Q: The target is a DUF6036 domain-containing protein from Thermoleophilia, possibly just one domain of it.

Target sequence: MAQARLRELIERLAAAEVEFVVVGGLAVNAWGHLRGTRDLDIVPDPAGENLERLATVLEALGGRVEVAEGRLGPSAIRTSLAADDRTLVATELAPVDVLQGHPQVPRFADLDRDAVDVDLGGVNVRVCSLDALRAMKQASNRPQDRDDLEALDVANS

Starting minibinder: SRRERELKLQRMFRDFPNFASERFGMDPLTARNAFQIYLEIALAAGELPPDIRALYRAQREYVLPPPAPSPELLAAAEAYRELVR

Backbone model:
């Protein structure tokens, strides 16, 4: 059921016409490494109307912003997005990591330039390029990132 | 080990797009959707090697399902299924 909830989340964002590039675990899946992922990791178009559409969807899903002190209510979503902050949102469907303002993640315009359209689970989404995905994982360099890089190398050699 | 099984599946993800590009002129990301359709068909038919079957059965709950098969995707998946028999 975890994949059904993640698919529904993506469908809700697409239906609301939110513009974003998919990164992280789903991008790893798209580039040939089928491993479990339960989160949606995105970089949204920073245009104010797009961020408003994103916030509206996340609020409708009971979104709460994760911070060091706990969880902030839905009103914090708009505030954090408007501040160009990385915004980690717990929702009724799946966690959403909005990766704006993250030093190791490119801005939307840079990602979108080389992004590709992919049918993920019946929903057409923009996925970051393989080069961008690899660069982000090299910069992050956690054990999972190194495993992902090896698998992506094999899958795309 | 689990890592060895994962790498084996990754090699299949490499091999299928090469086949699909050569035979069907398919771009790599479309080919990966067709490969996931192949995995579903082969799982249902009992045709996956046991180690790959165990890994894919466990992981499929946590990955998005493939798109509904278009004729193009299905043709590639079925052709690969025949090739690897």
């Amino acid at each position: 059921m975890a994949q059904a909830r993640l698919r529904e989340l993506i469908e809700r964002l697409a239906a609301a016409e939110v513009e974003f590039v998919v990164v992280g675990g789903l991008a790893v899946n798209a580039w040939g490494h089928l491993r479990g992922t339960r989160d949606l990791d995105i970089v949204p178009d920073p245009a104010g109307e797009n961020l408003e559409r994103l916030a509206t969807v996340l609020e409708a899903l009971g979104g709460r912003v994760e911070v060091a002190e706990g969880r902030l209510g839905p009103s914090a979503i708009r505030t954090s997005l408007a501040a160009d902050d990385r915004t980690l949102v717990a929702t009724e469907l799946a966690p959403v990591d909005v990766l704006q303002g993250h030093p190791q993640v490119p801005r939307f315009a840079d990602l979108d330039r080389d992004a590709v359209d992919v049918d993920l689970g019946g929903v057409n989404v923009r996925v970051c390029s393989l080069d961008a995905l690899r660069a982000m994982k090299q910069a992050s360099n956690r054990p999972q990132d190194r495993d992902d890089l090896e698998a992506l190398d094999v899958a795309n050699s | 080990s689990r890592r060895e099984r994962e790498l084996k599946l990754q090699r299949m993800f490499r091999d299928f797009p090469n086949f699909a590009s050569e035979r069907f002129g398919m771009d790599p990301l479309t080919a990966r959707n067709a490969f996931q359709i192949y995995l579903e068909i082969a799982l249902a038919a009992g045709e996956l090697p046991p180690d790959i079957r165990a890994l894919y059965r466990a992981q499929r709950e946590y990955v998005l399902p493939p798109p509904a098969p278009s004729p193009e995707l299905l043709a590639a998946a079925e052709a690969y299924r025949e090739l690897v028999r």

A: Every structure and outcome here is a computed prediction, unconfirmed by experiment.

Q: The first trial is R3M/L7E, in the binder's first helix. R3 forms salt bridges with target D147 and E150, while L7 grazes target E150 and V154. What happens?

A: Predicted binding is weaker, so the starting design remains the current lead. The variant has no reliable pose. Removing a positive charge and adding a negative one probably suits this acidic patch poorly, though neither substitution can be singled out.

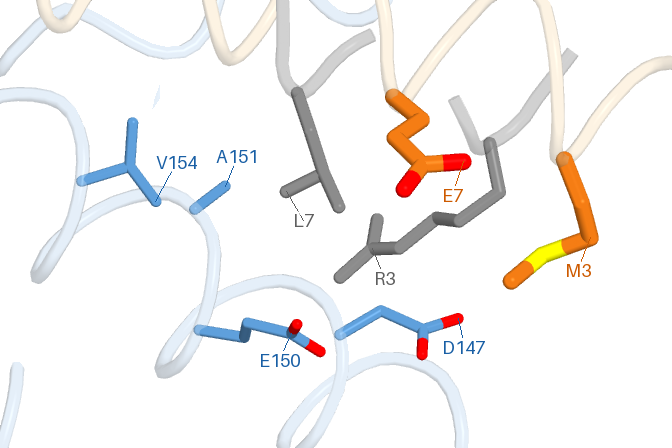
R3M/L7E near target D147, E150 and V154, with old side chains gray, new ones orange and target residues blue. Each close-up shows one of several predicted models, with close polar atoms joined by dashes; some don't hold up in repeat predictions, and the text doesn't count them.

Q: What about Y62E, in the third helix? Y62 lies against target G36 and R38, hydrogen-bonds to R38, and pairs backbones with T37.

A: It ranks better and becomes the current lead. E62 keeps the T37 pairing, and its backbone gains a hydrogen bond to target Q3. The tyrosine ring seems dispensable where the backbone makes the links.

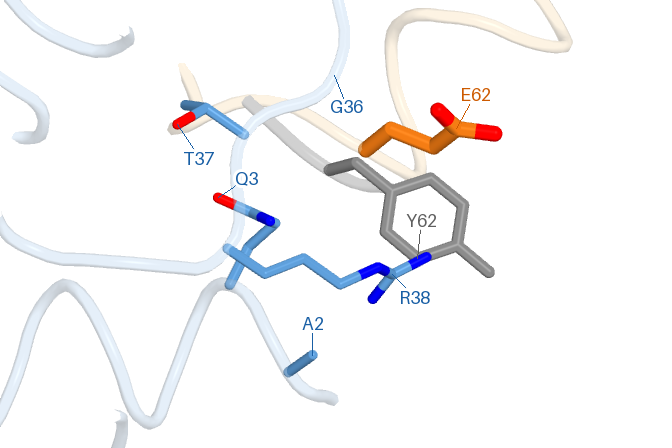
Y62E with target Q3, G36, T37 and R38.

Q: Next door is V63I. This loop valine rests on target L34 and R35.

A: The variant is predicted to bind much more weakly and is dropped. It cannot be placed on the target with confidence. The extra carbon may crowd a snug site.

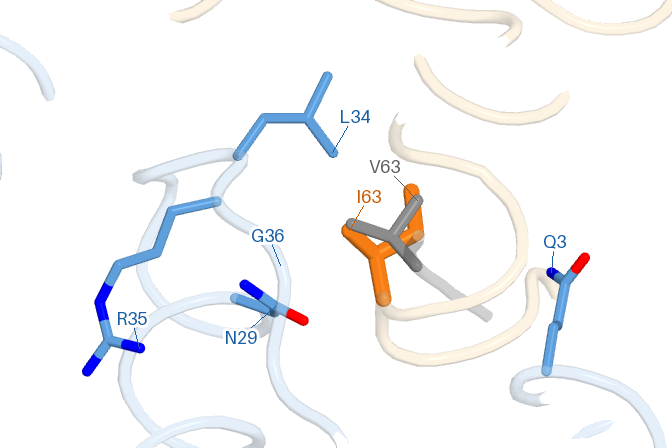
V63I with target N29, L34 and R35.

Q: Q59, in the third helix, hydrogen-bonds to the backbone of target L34. How does Q59L fare?

A: It is a better predicted binder and is carried forward. L59 packs against target L34, and contact between these nonpolar side chains plausibly outweighs the lost hydrogen bond.

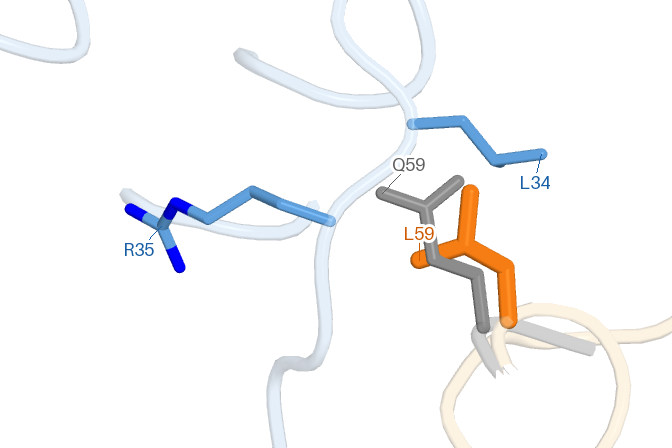
Q59L with target L34 and R35.

Q: And L29Q/Y56W? L29, in the second helix, contacts target W31, V116 and V118, and Y56, in the third, contacts target L34.

A: The predicted effect is positive, and both join the current lead. Q29 keeps V116 and V118, W56 stays on L34, and binder Q10 and F13 gain target A155. Some hydrogen bonds to target D119 and T37 disappear. The larger ring may cover L34 better, but the credit belongs to the pair.

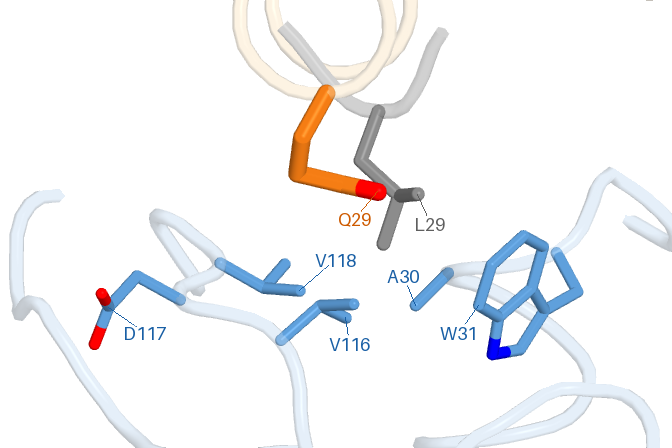
L29Q with target W31, V116 and V118.

Q: What does R3F/L39F do? R3 has a salt bridge to target E150, and L39, in the second helix, only brushes target L34.

A: It ranks far worse and is discarded, with no dependable pose to inspect. Phenylalanine cannot supply the salt bridge, and added bulk at position 39 might also disturb the binder's own packing.

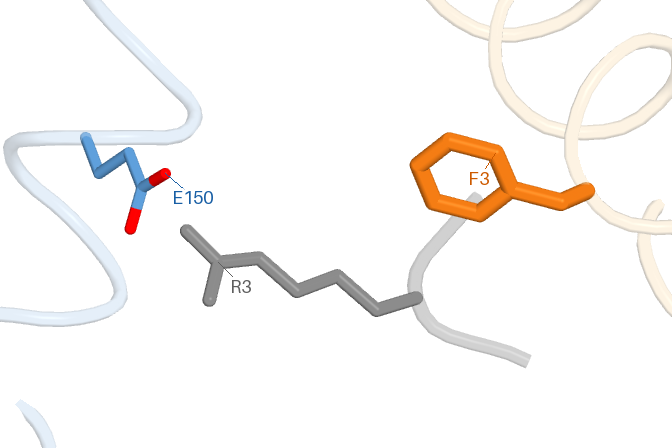
R3F laid onto the earlier design's pose, near target E150.

Q: V63I comes up again on the updated lead, where V63 sits against target L34. What is the result?

A: Predicted binding is much weaker, so valine stays. I63 still contacts L34, while binder Q10 and F13 lose target A155 and gain target H33 and L34, respectively. The larger side chain may nudge the whole binder, although the contacts hardly explain so large a drop.

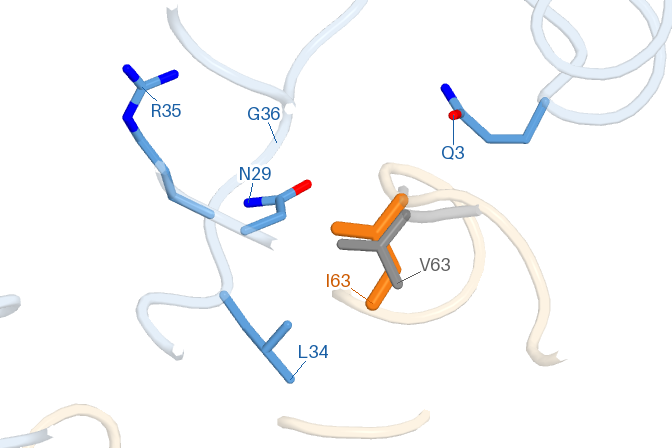
V63I with target L34, R35 and G36.

Q: L59P/E61K changes the third helix. L59 leans on target L34, and E61 makes glancing contact with target M1 and Q3.

A: This is a far poorer predicted binder, and the lead is unchanged. The pose is uncertain. Proline lacks the backbone NH that a helix needs, making it a likely culprit, though the charge reversal could contribute.

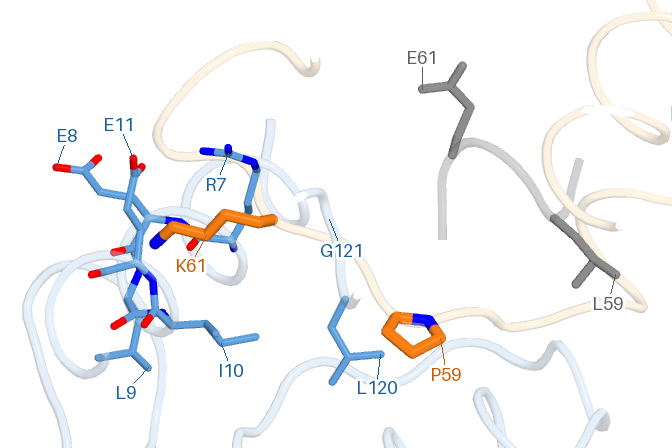
L59P/E61K laid onto the earlier design's pose, with target R7, E11 and L120.

Q: How about P17K/I41R, in the first and second helices? Neither original residue touches the target consistently.

A: The pair is predicted to bind more tightly and is kept. K17 reaches target N156, while R41 makes no lasting contact. Binder P28 and Q29 gain target W31 as binder F13 and R32 lose it. The lysine's reach may help, as may added positive charge against an acidic target, but the effects are not separated.

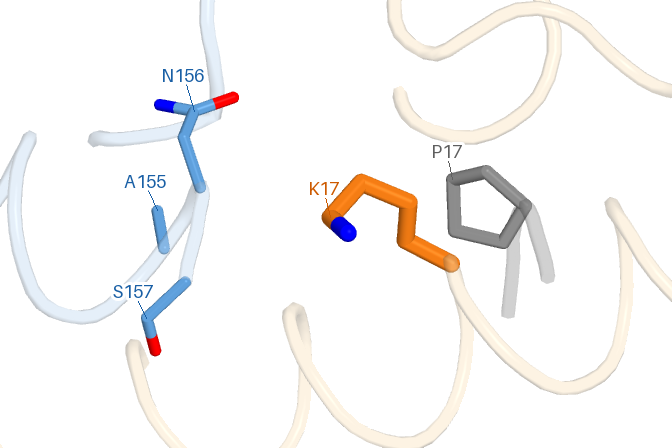
P17K with target A155, N156 and S157.

Q: Now R3E alone. R3 lies against target D147, hydrogen-bonds to its backbone and forms a salt bridge with target E150.

A: The predicted effect is strongly negative, so arginine stays. E3 has no stable target contact. Farther away, binder L59 loses target L34, and binder E62 and L64 lose their hydrogen bonds to target Q3. Repulsion from the acidic patch probably unsettles the wider interface.

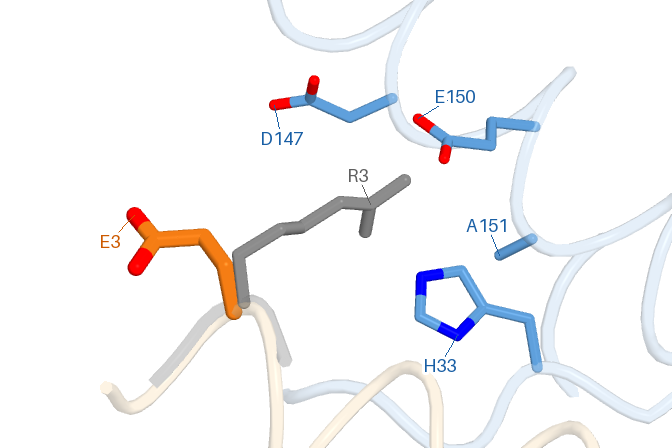
R3E with target D147 and E150.

Q: What follows from R32Q/V63A? R32, in the second helix, hydrogen-bonds to the backbone of target N29 and contacts target L34. V63 rests on target R35.

A: It ranks much worse and is set aside. Q32 preserves the arginine's contacts, but A63 only skims the target, and the hydrogen bonds from binder E62 and L64 to target Q3 vanish. Alanine may underfill a site that isoleucine overfills, although R32Q could share the blame.

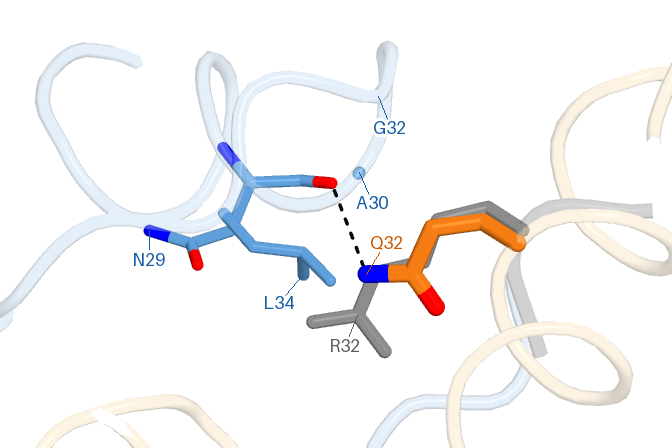
R32Q with target N29, G32 and L34.

Q: P28R/Q36R falls in the second helix. P28 sits on target W31, and Q36 lightly touches target L34.

A: Predicted binding is far weaker, and neither is retained. R28 contacts target W31 and N156, and R36 contacts L34. Binder R32, however, leaves target N29 and L34 for the backbone of target D119. Flanking it with more arginines may displace it, so extra positive charge is no general recipe.

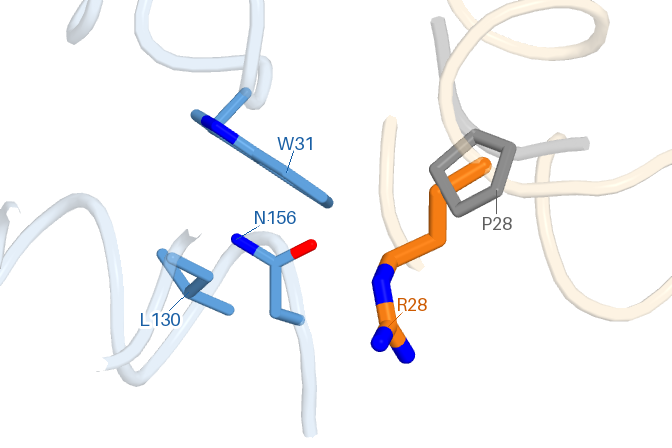
P28R with target W31, L130 and N156.

Q: And L64E/P67T, in the loop? L64 nestles among target L6, R7, L26 and L120, with a backbone hydrogen bond to target Q3. P67 lies on target D119.

A: The variant is predicted to bind far more weakly and is rejected. E64 contacts only target A4, T67 has no consistent partner, and binder W56 loses target L34. The leucine-lined pocket probably cannot accommodate a charge, though the proline's loss may matter too.

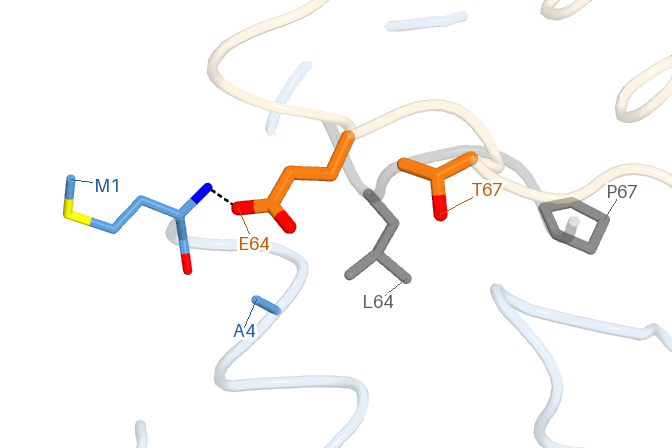
L64E/P67T with target M1 and A4, with the old binder laid onto the new pose.

Q: What about R3E/L64I? R3 engages target D147 and E150, while L64 occupies that same pocket.

A: It is a much poorer predicted binder, leaving the lead as it is. E3 loses its partners, and I64 retains only target L26. Isoleucine branches nearer the backbone and may fit less well, but R3E alone causes a large drop, so the cost of L64I is unknown.

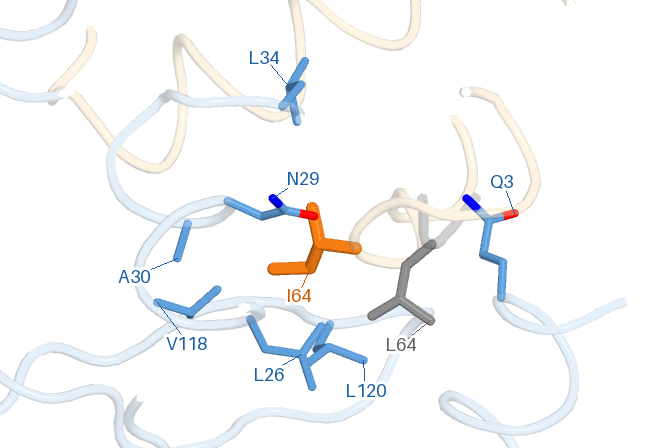
L64I with target Q3, L26 and L120.

Q: Then comes E6S/R32V. E6, in the first helix, has no regular target contact. R32 touches target L34 and hydrogen-bonds to the backbone of target N29.

A: Predicted binding is stronger, making this the current lead. S6 brushes target H33, and V32 lightly touches the target from N29 to G32 and at L34. Binder Q36 gains L34, while binder P28 loses target W31. Smaller side chains may let the helices settle better, or removing an acid may help; the contacts do not decide it.

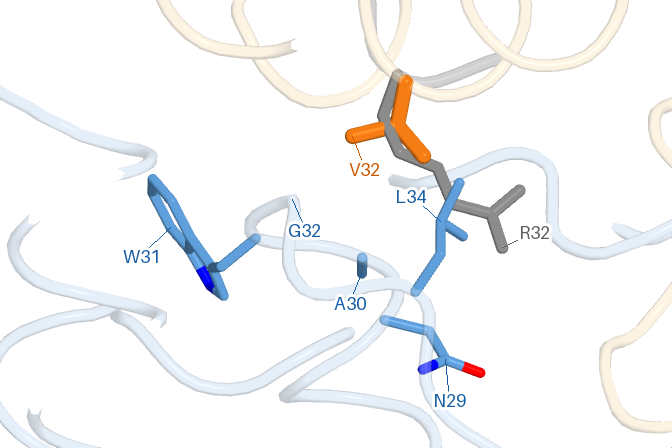
R32V with target N29, W31, G32 and L34.

Q: How does R3K/P66K compare? R3 pairs with target E150, and P66, in the loop, grazes target G121.

A: It ranks worse and is not adopted. K3 forms salt bridges with both target D147 and E150, and K66 contacts target Q3. Yet binder Q36 and L59 lose target L34, and binder E62 loses its bond to Q3. With the charge pairing intact, a rearranged loop may be responsible, though lysine could also be an imperfect stand-in for arginine.

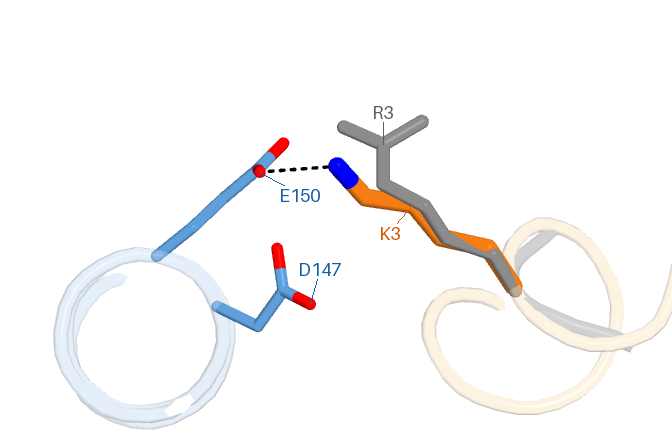
R3K with target D147 and E150.

Q: And V63T/P67R? V63 rests on target R35, and P67 on target D119.

A: The predicted effect is negative, so both original residues stay. The backbone of T63 bonds to target Q3 as binder E62 and L64 lose their bonds there. R67 forms a salt bridge with target E11 but approaches the like charge of target R7. The loop seems to shift, trading away packing, and either substitution could cause that.

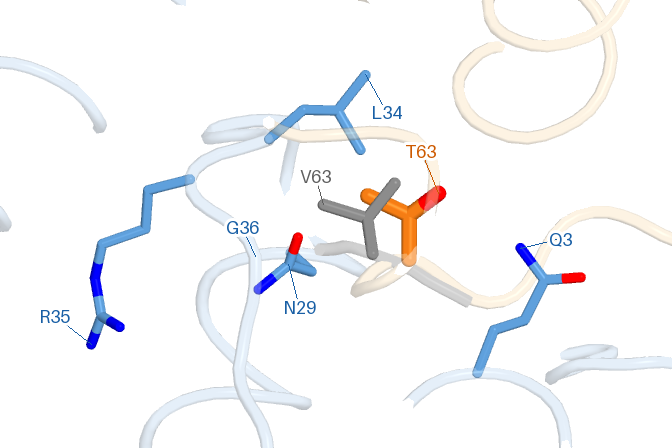
V63T with target Q3, L34 and R35.

Q: F35, in the second helix, lies against target L34. What does F35A do?

A: It is predicted to bind more weakly and is not kept. A35 makes no sustained contact, and binder F13 trades target A155 for L34. The ring probably provides nonpolar cover for L34 that alanine is too short to offer.

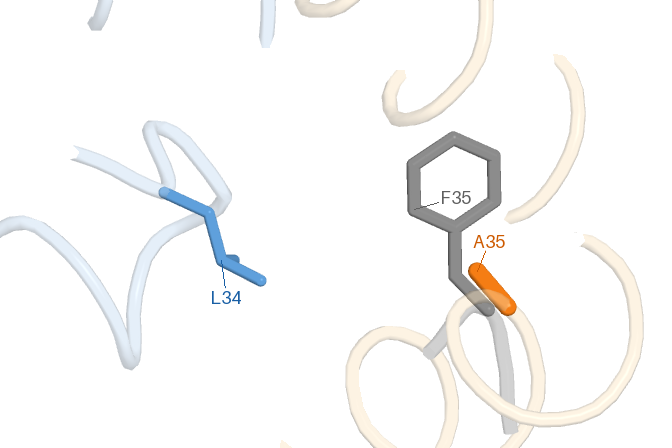
F35A with target L34.

Q: Which design ranks best overall?

A: The lead formed by E6S/R32V, which carries E6S/P17K/L29Q/R32V/I41R/Y56W/Q59L/Y62E. It ranks far better than the start, and its interface is predicted with confidence.

Final sequence: SRRERSLKLQRMFRDFKNFASERFGMDPQTAVNAFQIYLERALAAGELPPDIRALWRALREEVLPPPAPSPELLAAAEAYRELVR

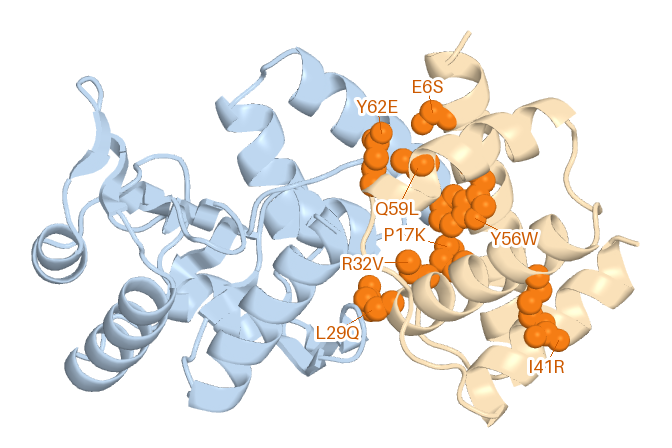
The final complex, with the target pale blue, the binder pale orange and side chains that differ from the start as orange spheres.

Q: What does this target want from a binder?

A: The predictions favor a positive side chain at binder position 3, preferably arginine, facing target D147 and E150. They also favor largely nonpolar cover around target L34, supplied by binder F35, W56 and L59, with Q36 alongside. In the loop, they favor valine at 63 against target R35 and leucine at 64 in the pocket of target L6, R7, L26 and L120. Backbone hydrogen bonds from binder E62 and L64 to target Q3, and from E62 to target T37, hold this region without needing a ring at 62.

Binder Q10, F13 and R14 line the target surface from H33 across to A155, and binder N33 and P67 meet target D119. Binder Q29 covers target W31, V116 and V118, while position 32 can be small.

The predictions argue against an acid at 3, isoleucine at 63 and alanine at 35. Less certainly, because these come in pairs, they disfavor a charge at 64, alanine or threonine at 63, proline at 59, arginines at both 28 and 36, and replacing the loop prolines at 66 and 67.